The target is the anti-sigma factor antagonist from a Spirochaetota bacterium.

Target sequence: MQIDVHKEGPLLIFTLNGRYDISEVHNFETVYRHHIEDNPKIIALNLRDLKYIDSSGIGSLVRCMNLALKSNIEFVCYDINENVESIFKIAKLDQFISILTQEEFIKKYIKKQ

Starting binder: MKRLKYTKEEILELMREIREAFRRELERVLRDPYGSGPLSPRELLDVYRETMDVLEDRYRSAQ

Here is the predicted structure of the unmutated complex.
Amino acid sequence: MQIDVHKEGPLLIFTLNGRYDISEVHNFETVYRHHIEDNPKIIALNLRDLKYIDSSGIGSLVRCMNLALKSNIEFVCYDINENVESIFKIAKLDQFISILTQEEFIKKYIKKQ
Amino acid sequence: MKRLKYTKEEILELMREIREAFRRELERVLRDPYGSGPLSPRELLDVYRETMDVLEDRYRSAQ
Repeated sequence: MQIDVHKEGPLLIFTLNGRYDISEVHNFETVYRHHIEDNPKIIALNLRDLKYIDSSGIGSLVRCMNLALKSNIEFVCYDINENVESIFKIAKLDQFISILTQEEFIKKYIKKQ
Repeated sequence: MKRLKYTKEEILELMREIREAFRRELERVLRDPYGSGPLSPRELLDVYRETMDVLEDRYRSAQ
């Protein structure tokens, strides 16, 4: 899995590209913890190119969300595809994590009025 | 957690909703073990445990 990190002021965006399973957990959490030290106000995960996630990846995302919340940082995911979204819904993450479309994300966090 | 702050009451209600949702999904998977769902019963329980651990942590720090 490839991880891209992008900052826009108080917004920190992680783009996950590929497959998120047990083999990727340590690396992503290491990268995540490193960048959270910049103390953003909002962390967003761009899931547009996330092709697969299993229970280990899901547990990791839940832990990453908790770390953000403990640091008073808002946590959102966006642009999820139908296959990964179905896995999130079976795992009940849609009741637990804020999941936005790309349009909703841009409107809420990029376009300021 | 869709907001930064939840009261203890809100967290308890969310825990109840998630517990019930997971119970229903686990029952579905166990009734049809040959179903083609992406998560096994063990995987569902692992995710549930992680989710409840997070909610319990938030409950302890809530007002």

Every structure and binding outcome here was predicted by computer, not measured.

## Design 1: T51V

We begin with T51V, in the binder's second helix, where Thr51 rested against target Phe96. Bearing this substitution, the binder was predicted to bind more strongly, and it was carried forward. Valine kept the same contact. It swapped a hydroxyl for a methyl, which probably suited the nonpolar ring better.

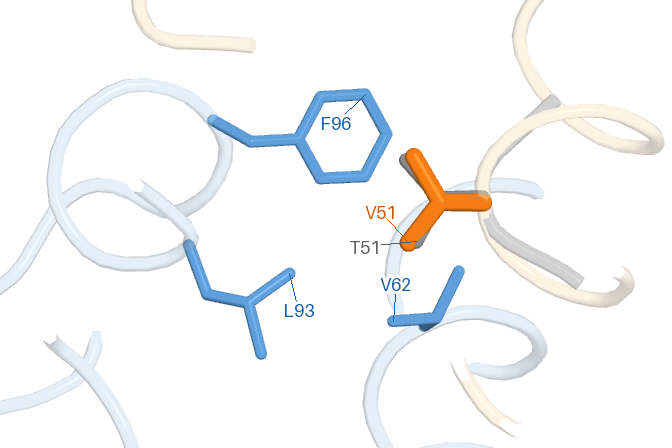
T51V, with the old side chain gray, the new one orange, and target Val62, Leu93 and Phe96 blue. Dashes in these pictures mark polar contacts in a single prediction; the text goes by what most predictions agree on, which may be fewer bonds.

## Design 2: V47Y

One turn back, V47Y replaced a valine touching target Ser55, Ile58 and Leu93. The prediction was a large regression from the best design so far. No reliable complex emerged, perhaps because tyrosine was too bulky or polar for this spot.

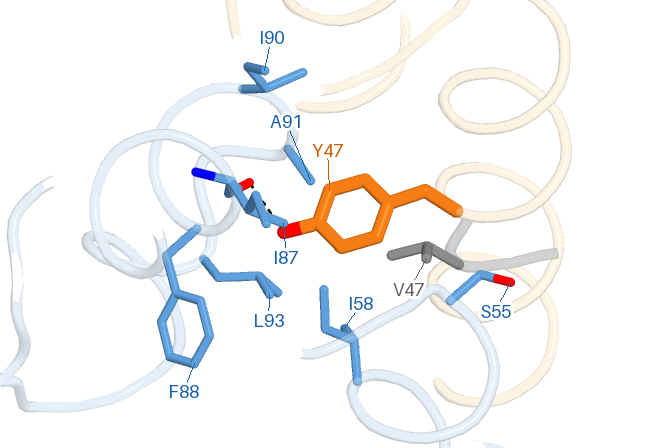
V47Y amid target residues including Ser55, Ile58 and Leu93.

## Design 3: K2S

In the binder's opening loop, K2S replaced a lysine that hydrogen-bonded to the target's Asp94 backbone and touched Gln95 and Ser98. Next to the best design so far, this variant was predicted to bind worse. Serine, presumably too short, reached only Ser98, and binder Met1 also lost target Leu69.

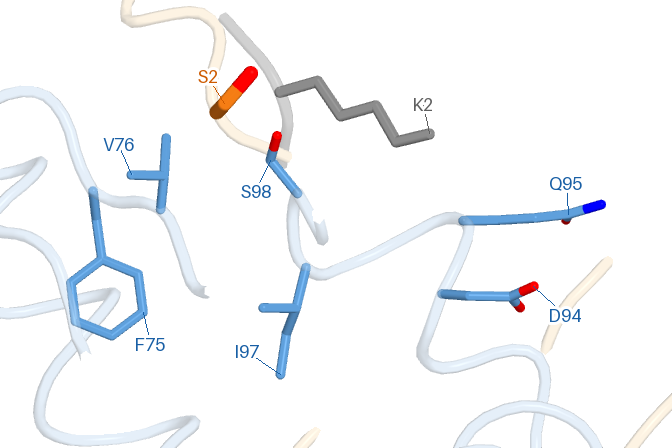
K2S with target Asp94, Gln95, Ile97 and Ser98.

## Design 4: L4M/L14M/L39F

L4M/L14M/L39F changed three binder leucines. In the loops, Leu4 touched target Asn72 and Ile73, and Leu39 touched target Ile87; in the first helix, Leu14 grazed target Phe96. With these substitutions, modelled binding strengthened, and all three were kept.

Met4 added target Leu69 and Glu74, Phe39 added target Ser55, Ile90 and Ala91, and Met14 remained marginal. Broader loop packing may explain the gain, though we cannot credit any one substitution.

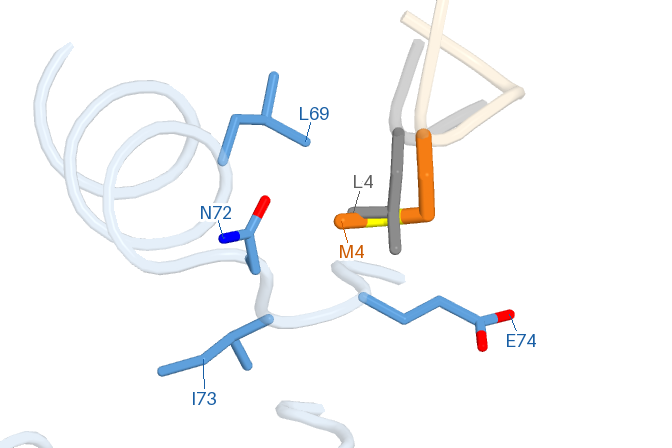
L4M beside target Leu69, Asn72, Ile73 and Glu74.

## Design 5: A21K/E43T/V47E

A21K/E43T/V47E involved both helices. Binder Ala21 had touched target Lys92, Glu43 target Ser55, and Val47 target Ser55 and Ile58. The computed result was a steep fall from the best design so far, with no dependable binding arrangement. Burying a glutamate, or setting lysine beside lysine, could have been costly, but these effects were not separated.

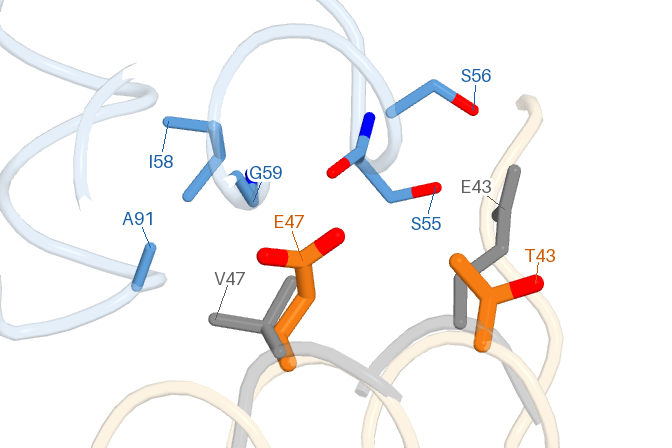
V47E and E43T overlaid on the earlier design's pose, near target Ser55, Ser56 and Ile58.

## Design 6: Y48F

Y48F removed the hydroxyl from a second-helix tyrosine with no consistent target contact. Compared with the best design so far, the variant was predicted to bind about equally well, and it was not kept. Phenylalanine made no lasting contact either, suggesting the hydroxyl mattered little.

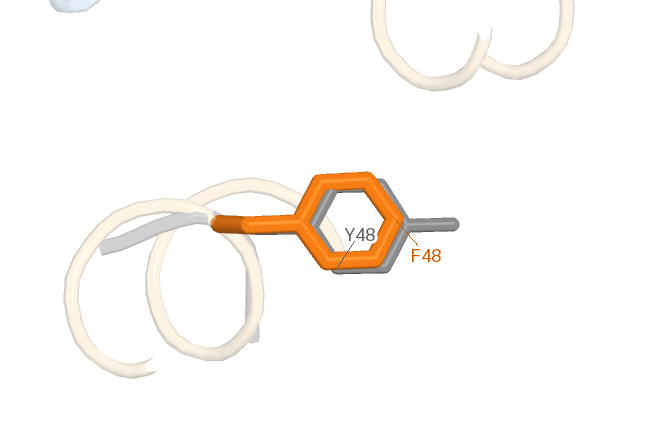
Y48F, with no target residue near enough to draw.

## Design 7: M1K/M14V/I18L

Next came M1K/M14V/I18L. Binder Met1 lay against target Met65 and Leu69 and shared a backbone hydrogen bond with target Phe96. Binder Met14 and Ile18 brushed that phenylalanine, Ile18 also skimming target Lys92 and Gln95. Carrying these substitutions, the binder was expected to bind far less strongly. It could not be placed reliably. A charge on Met1's hydrophobic patch was one possible cause, but the helix substitutions may have contributed.

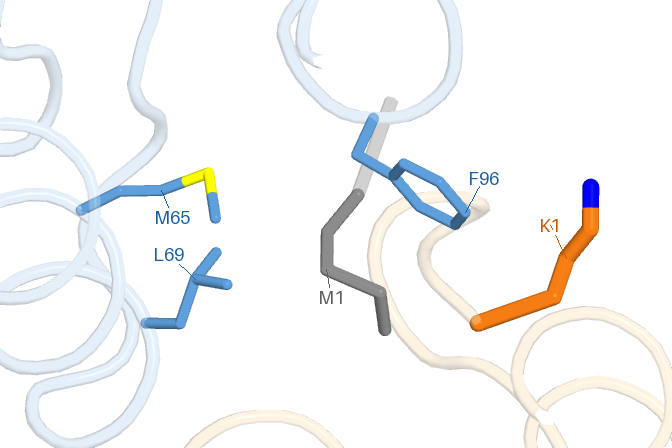
M1K overlaid on the earlier design's pose, with target Met65, Leu69 and Phe96.

## Design 8: M1P

M1P changed only that methionine, with its Met65, Leu69 and Phe96 contacts on the target. The prediction was a step down from the best design so far. Proline held none of them, probably lacking methionine's reach and flexibility. Binder Glu50 also stopped packing against target Arg63, and new contacts from binder Lys2, Ile18 and Val47 did not compensate.

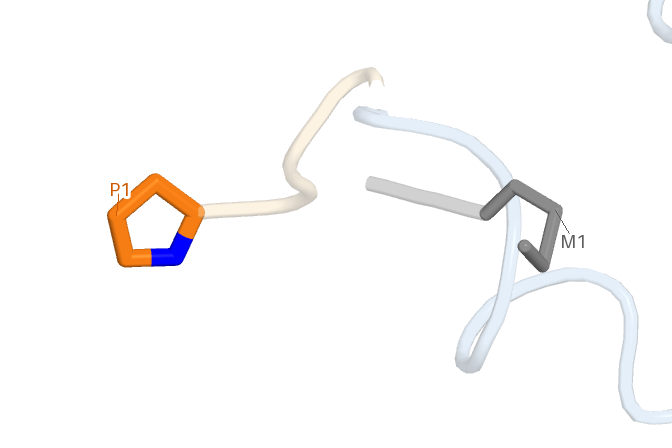
M1P, with the old binder overlaid on the new pose and no target residue close enough to show.

## Design 9: D46Y

D46Y replaced a second-helix aspartate that had no stable partner on the target. Next to the best design so far, this variant was predicted to bind better, and it was carried forward. Tyr46 lay against target Ser55 and Gly59 and hydrogen-bonded to target Arg63, although binder Val54 lost target Val62. Glycine leaves a helix surface open, which likely gave the ring room to settle.

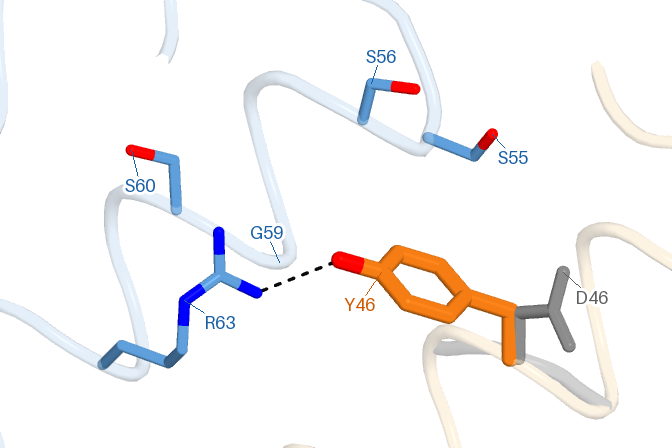
D46Y with target Ser55, Gly59 and Arg63.

## Design 10: K5H

K5H altered an opening-loop lysine with no persistent target contact. Bearing this substitution, the binder had essentially unchanged predicted strength, so lysine stayed. Histidine only grazed target Asn72, apparently too lightly to matter, and binder Val54 regained target Val62.

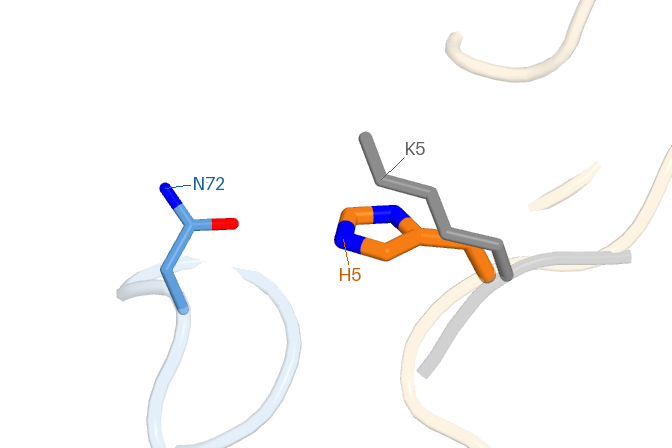
K5H beside target Asn72.

## Design 11: L55N

L55N put an amide in the second helix, where leucine had pressed against target Phe96. The modelled outcome was a major regression from the best design so far. No trustworthy complex was found. Asparagine is polar and a poor helix former, so both packing and helix may have suffered.

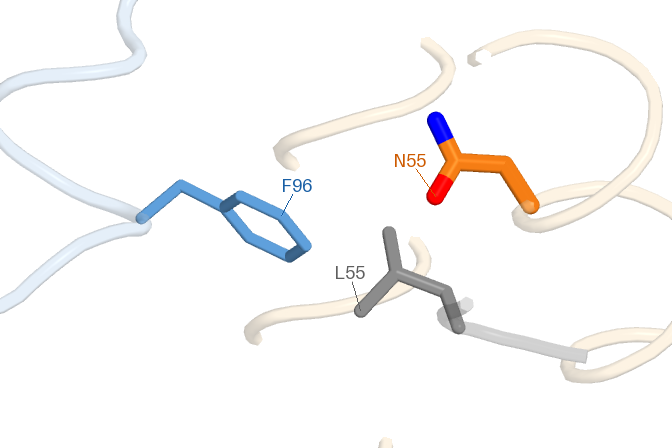
L55N overlaid on the earlier design's pose, with target Phe96.

## Design 12: R58K

Further along, R58K replaced an arginine that leaned on target Leu69 and hydrogen-bonded to its backbone. Against the best design so far, the variant was predicted to bind worse. Lysine lost both interactions, though binder Lys2 gained target Ile97. Positive charge alone seemed insufficient here.

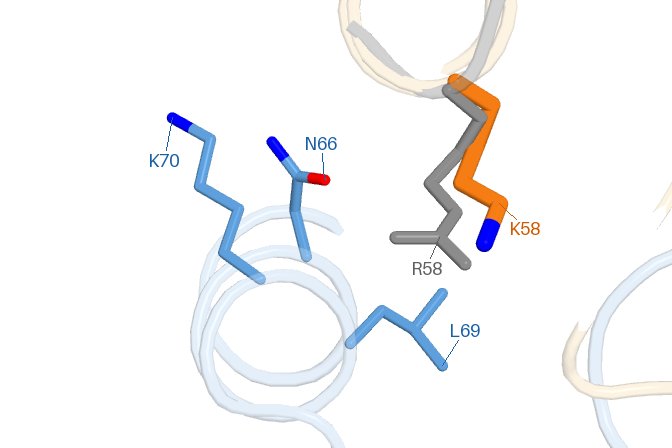
R58K with target Asn66, Leu69 and Lys70.

## Design 13: R58Q

R58Q gave the same arginine's place, against target Leu69, to a neutral residue. With this substitution, predicted binding was about as strong, and arginine stayed. Glutamine packed against Leu69 without the hydrogen bond, hinting that packing was what counted. Meanwhile, binder Ile18 gained packing with target Phe96, and binder Lys2 lost target Ser98.

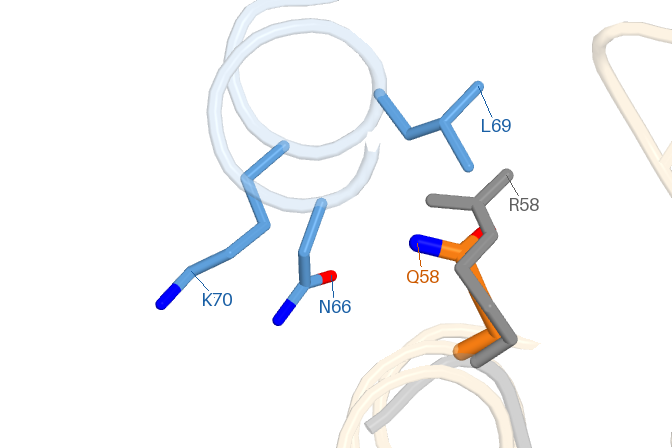
R58Q with target Asn66, Leu69 and Lys70.

## Design 14: A21S/F22A/R58M

A21S/F22A/R58M changed residues touching target Lys92, Ala91 and Leu69, respectively. The computed result was a decline from the best design so far. Ser21 kept its contact, but Ala22 and Met58 held none. Either loss might have outweighed the contacts gained by binder Met14, Val47 and Tyr48.

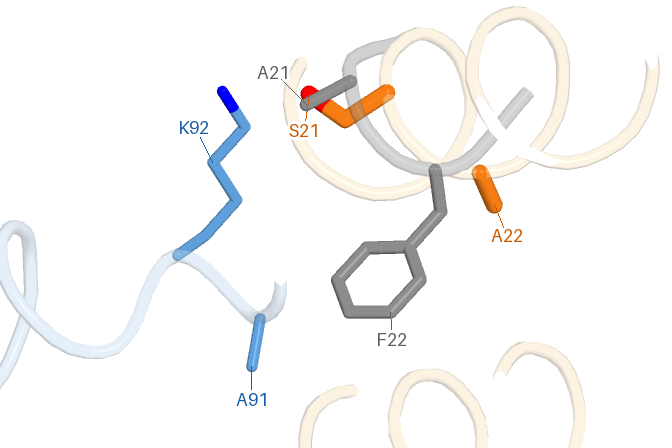
A21S and F22A with target Ala91 and Lys92.

## Design 15: E43R/Y46L/D57E

E43R/Y46L/D57E replaced second-helix residues hydrogen-bonded to target Ser55, Arg63 and Asn66, respectively. Binder Asp57 also formed a salt bridge with target Lys70. Next to the best design so far, this variant was predicted to bind far worse. It had no convincing placement. Disrupted polar contacts and the missing ring were plausible causes, but we cannot divide the blame.

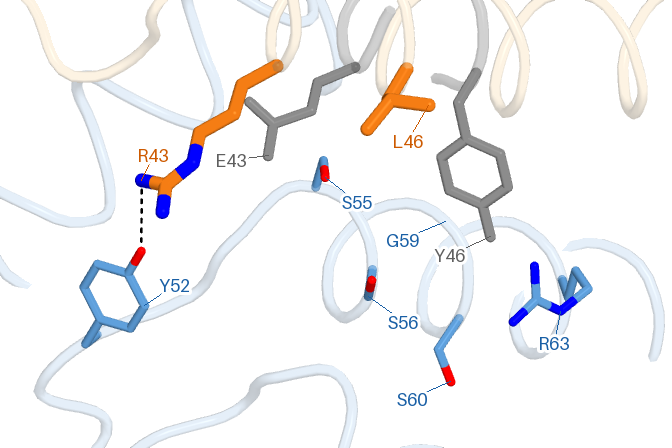
Y46L and E43R with target Ser55, Gly59 and Arg63.

## Design 16: F39R

Between the helices, F39R replaced a ring nestled among target Ser55, Ile58, Ile87 and Ile90. Bearing this substitution, the binder was predicted to bind much less strongly. Arginine merely brushed Ile87, and binder Glu43, Tyr46 and Glu50 lost interactions too. The isoleucine cluster probably accommodated a charge poorly.

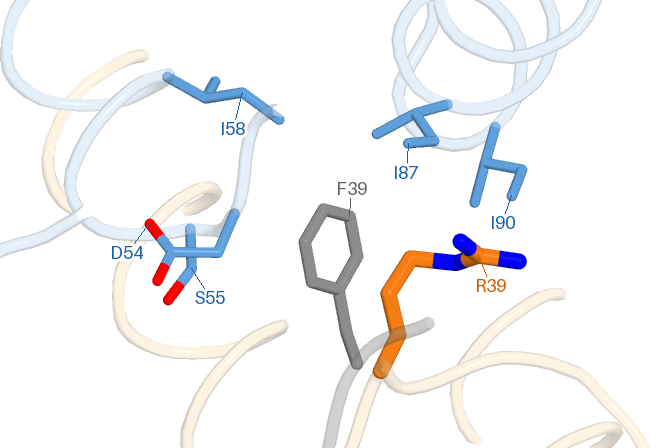
F39R with target Ser55, Ile58, Ile87 and Ile90.

## Design 17: R58L

R58L put a hydrophobic residue where arginine had packed against and hydrogen-bonded to target Leu69. The prediction was a regression from the best design so far. Leucine only skimmed target Asn66, and among other shifts, binder Met4 also lost Leu69. As with lysine, losing hold of Leu69 seemed the likely cost.

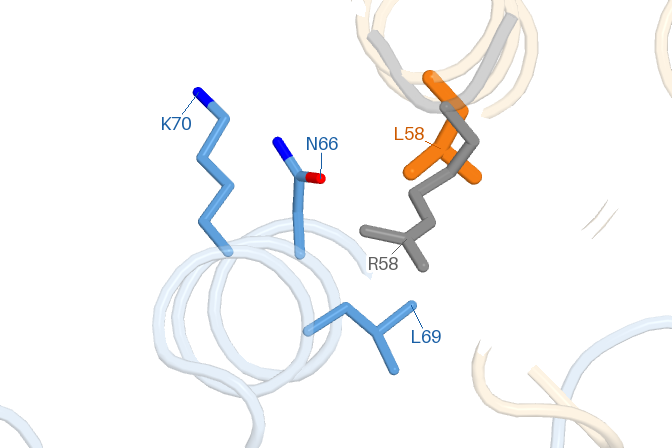
R58L with target Asn66, Leu69 and Lys70.

## What the predictions favored

The best overall was design 9, carrying L4M/L14M/L39F/D46Y/T51V, and it was predicted to bind far better than the start.

Final binder: MKRMKYTKEEILEMMREIREAFRRELERVLRDPYGSGPFSPRELLYVYREVMDVLEDRYRSAQ

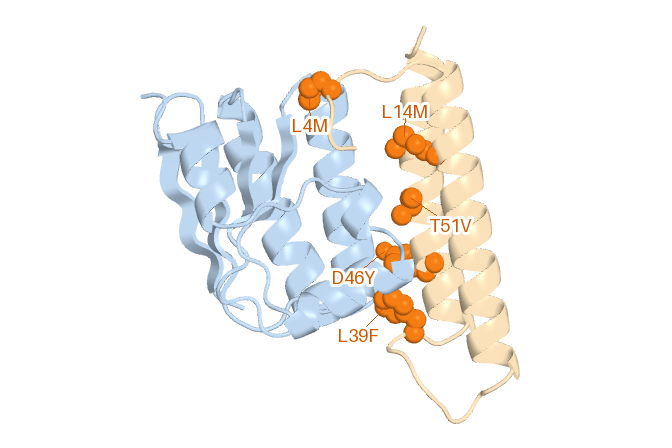
The final complex, with the target pale blue, the binder pale orange, and side chains changed from the start as orange spheres.

So what did this target want? The predictions favored nonpolar side chains around its Phe96, particularly binder Val51 and Leu55, and a compact valine at binder position 47. They favored rings on the binder too: Tyr46 over target Gly59, and Phe39 against the target's isoleucines. In the opening loop, the favored residues were long ones: Met1, Lys2 and, less certainly, Met4.

Binder Glu43, Glu50 and Asp57 supplied polar partners for target Ser55, Arg63, Asn66 and Lys70, although none was changed alone. At binder position 58, arginine or glutamine fared best, both reaching target Leu69.

As for what to avoid in the binder, the predictions argued most strongly against arginine at 39, tyrosine at 47 and asparagine at 55, and also against proline at 1, serine at 2, and lysine or leucine at 58.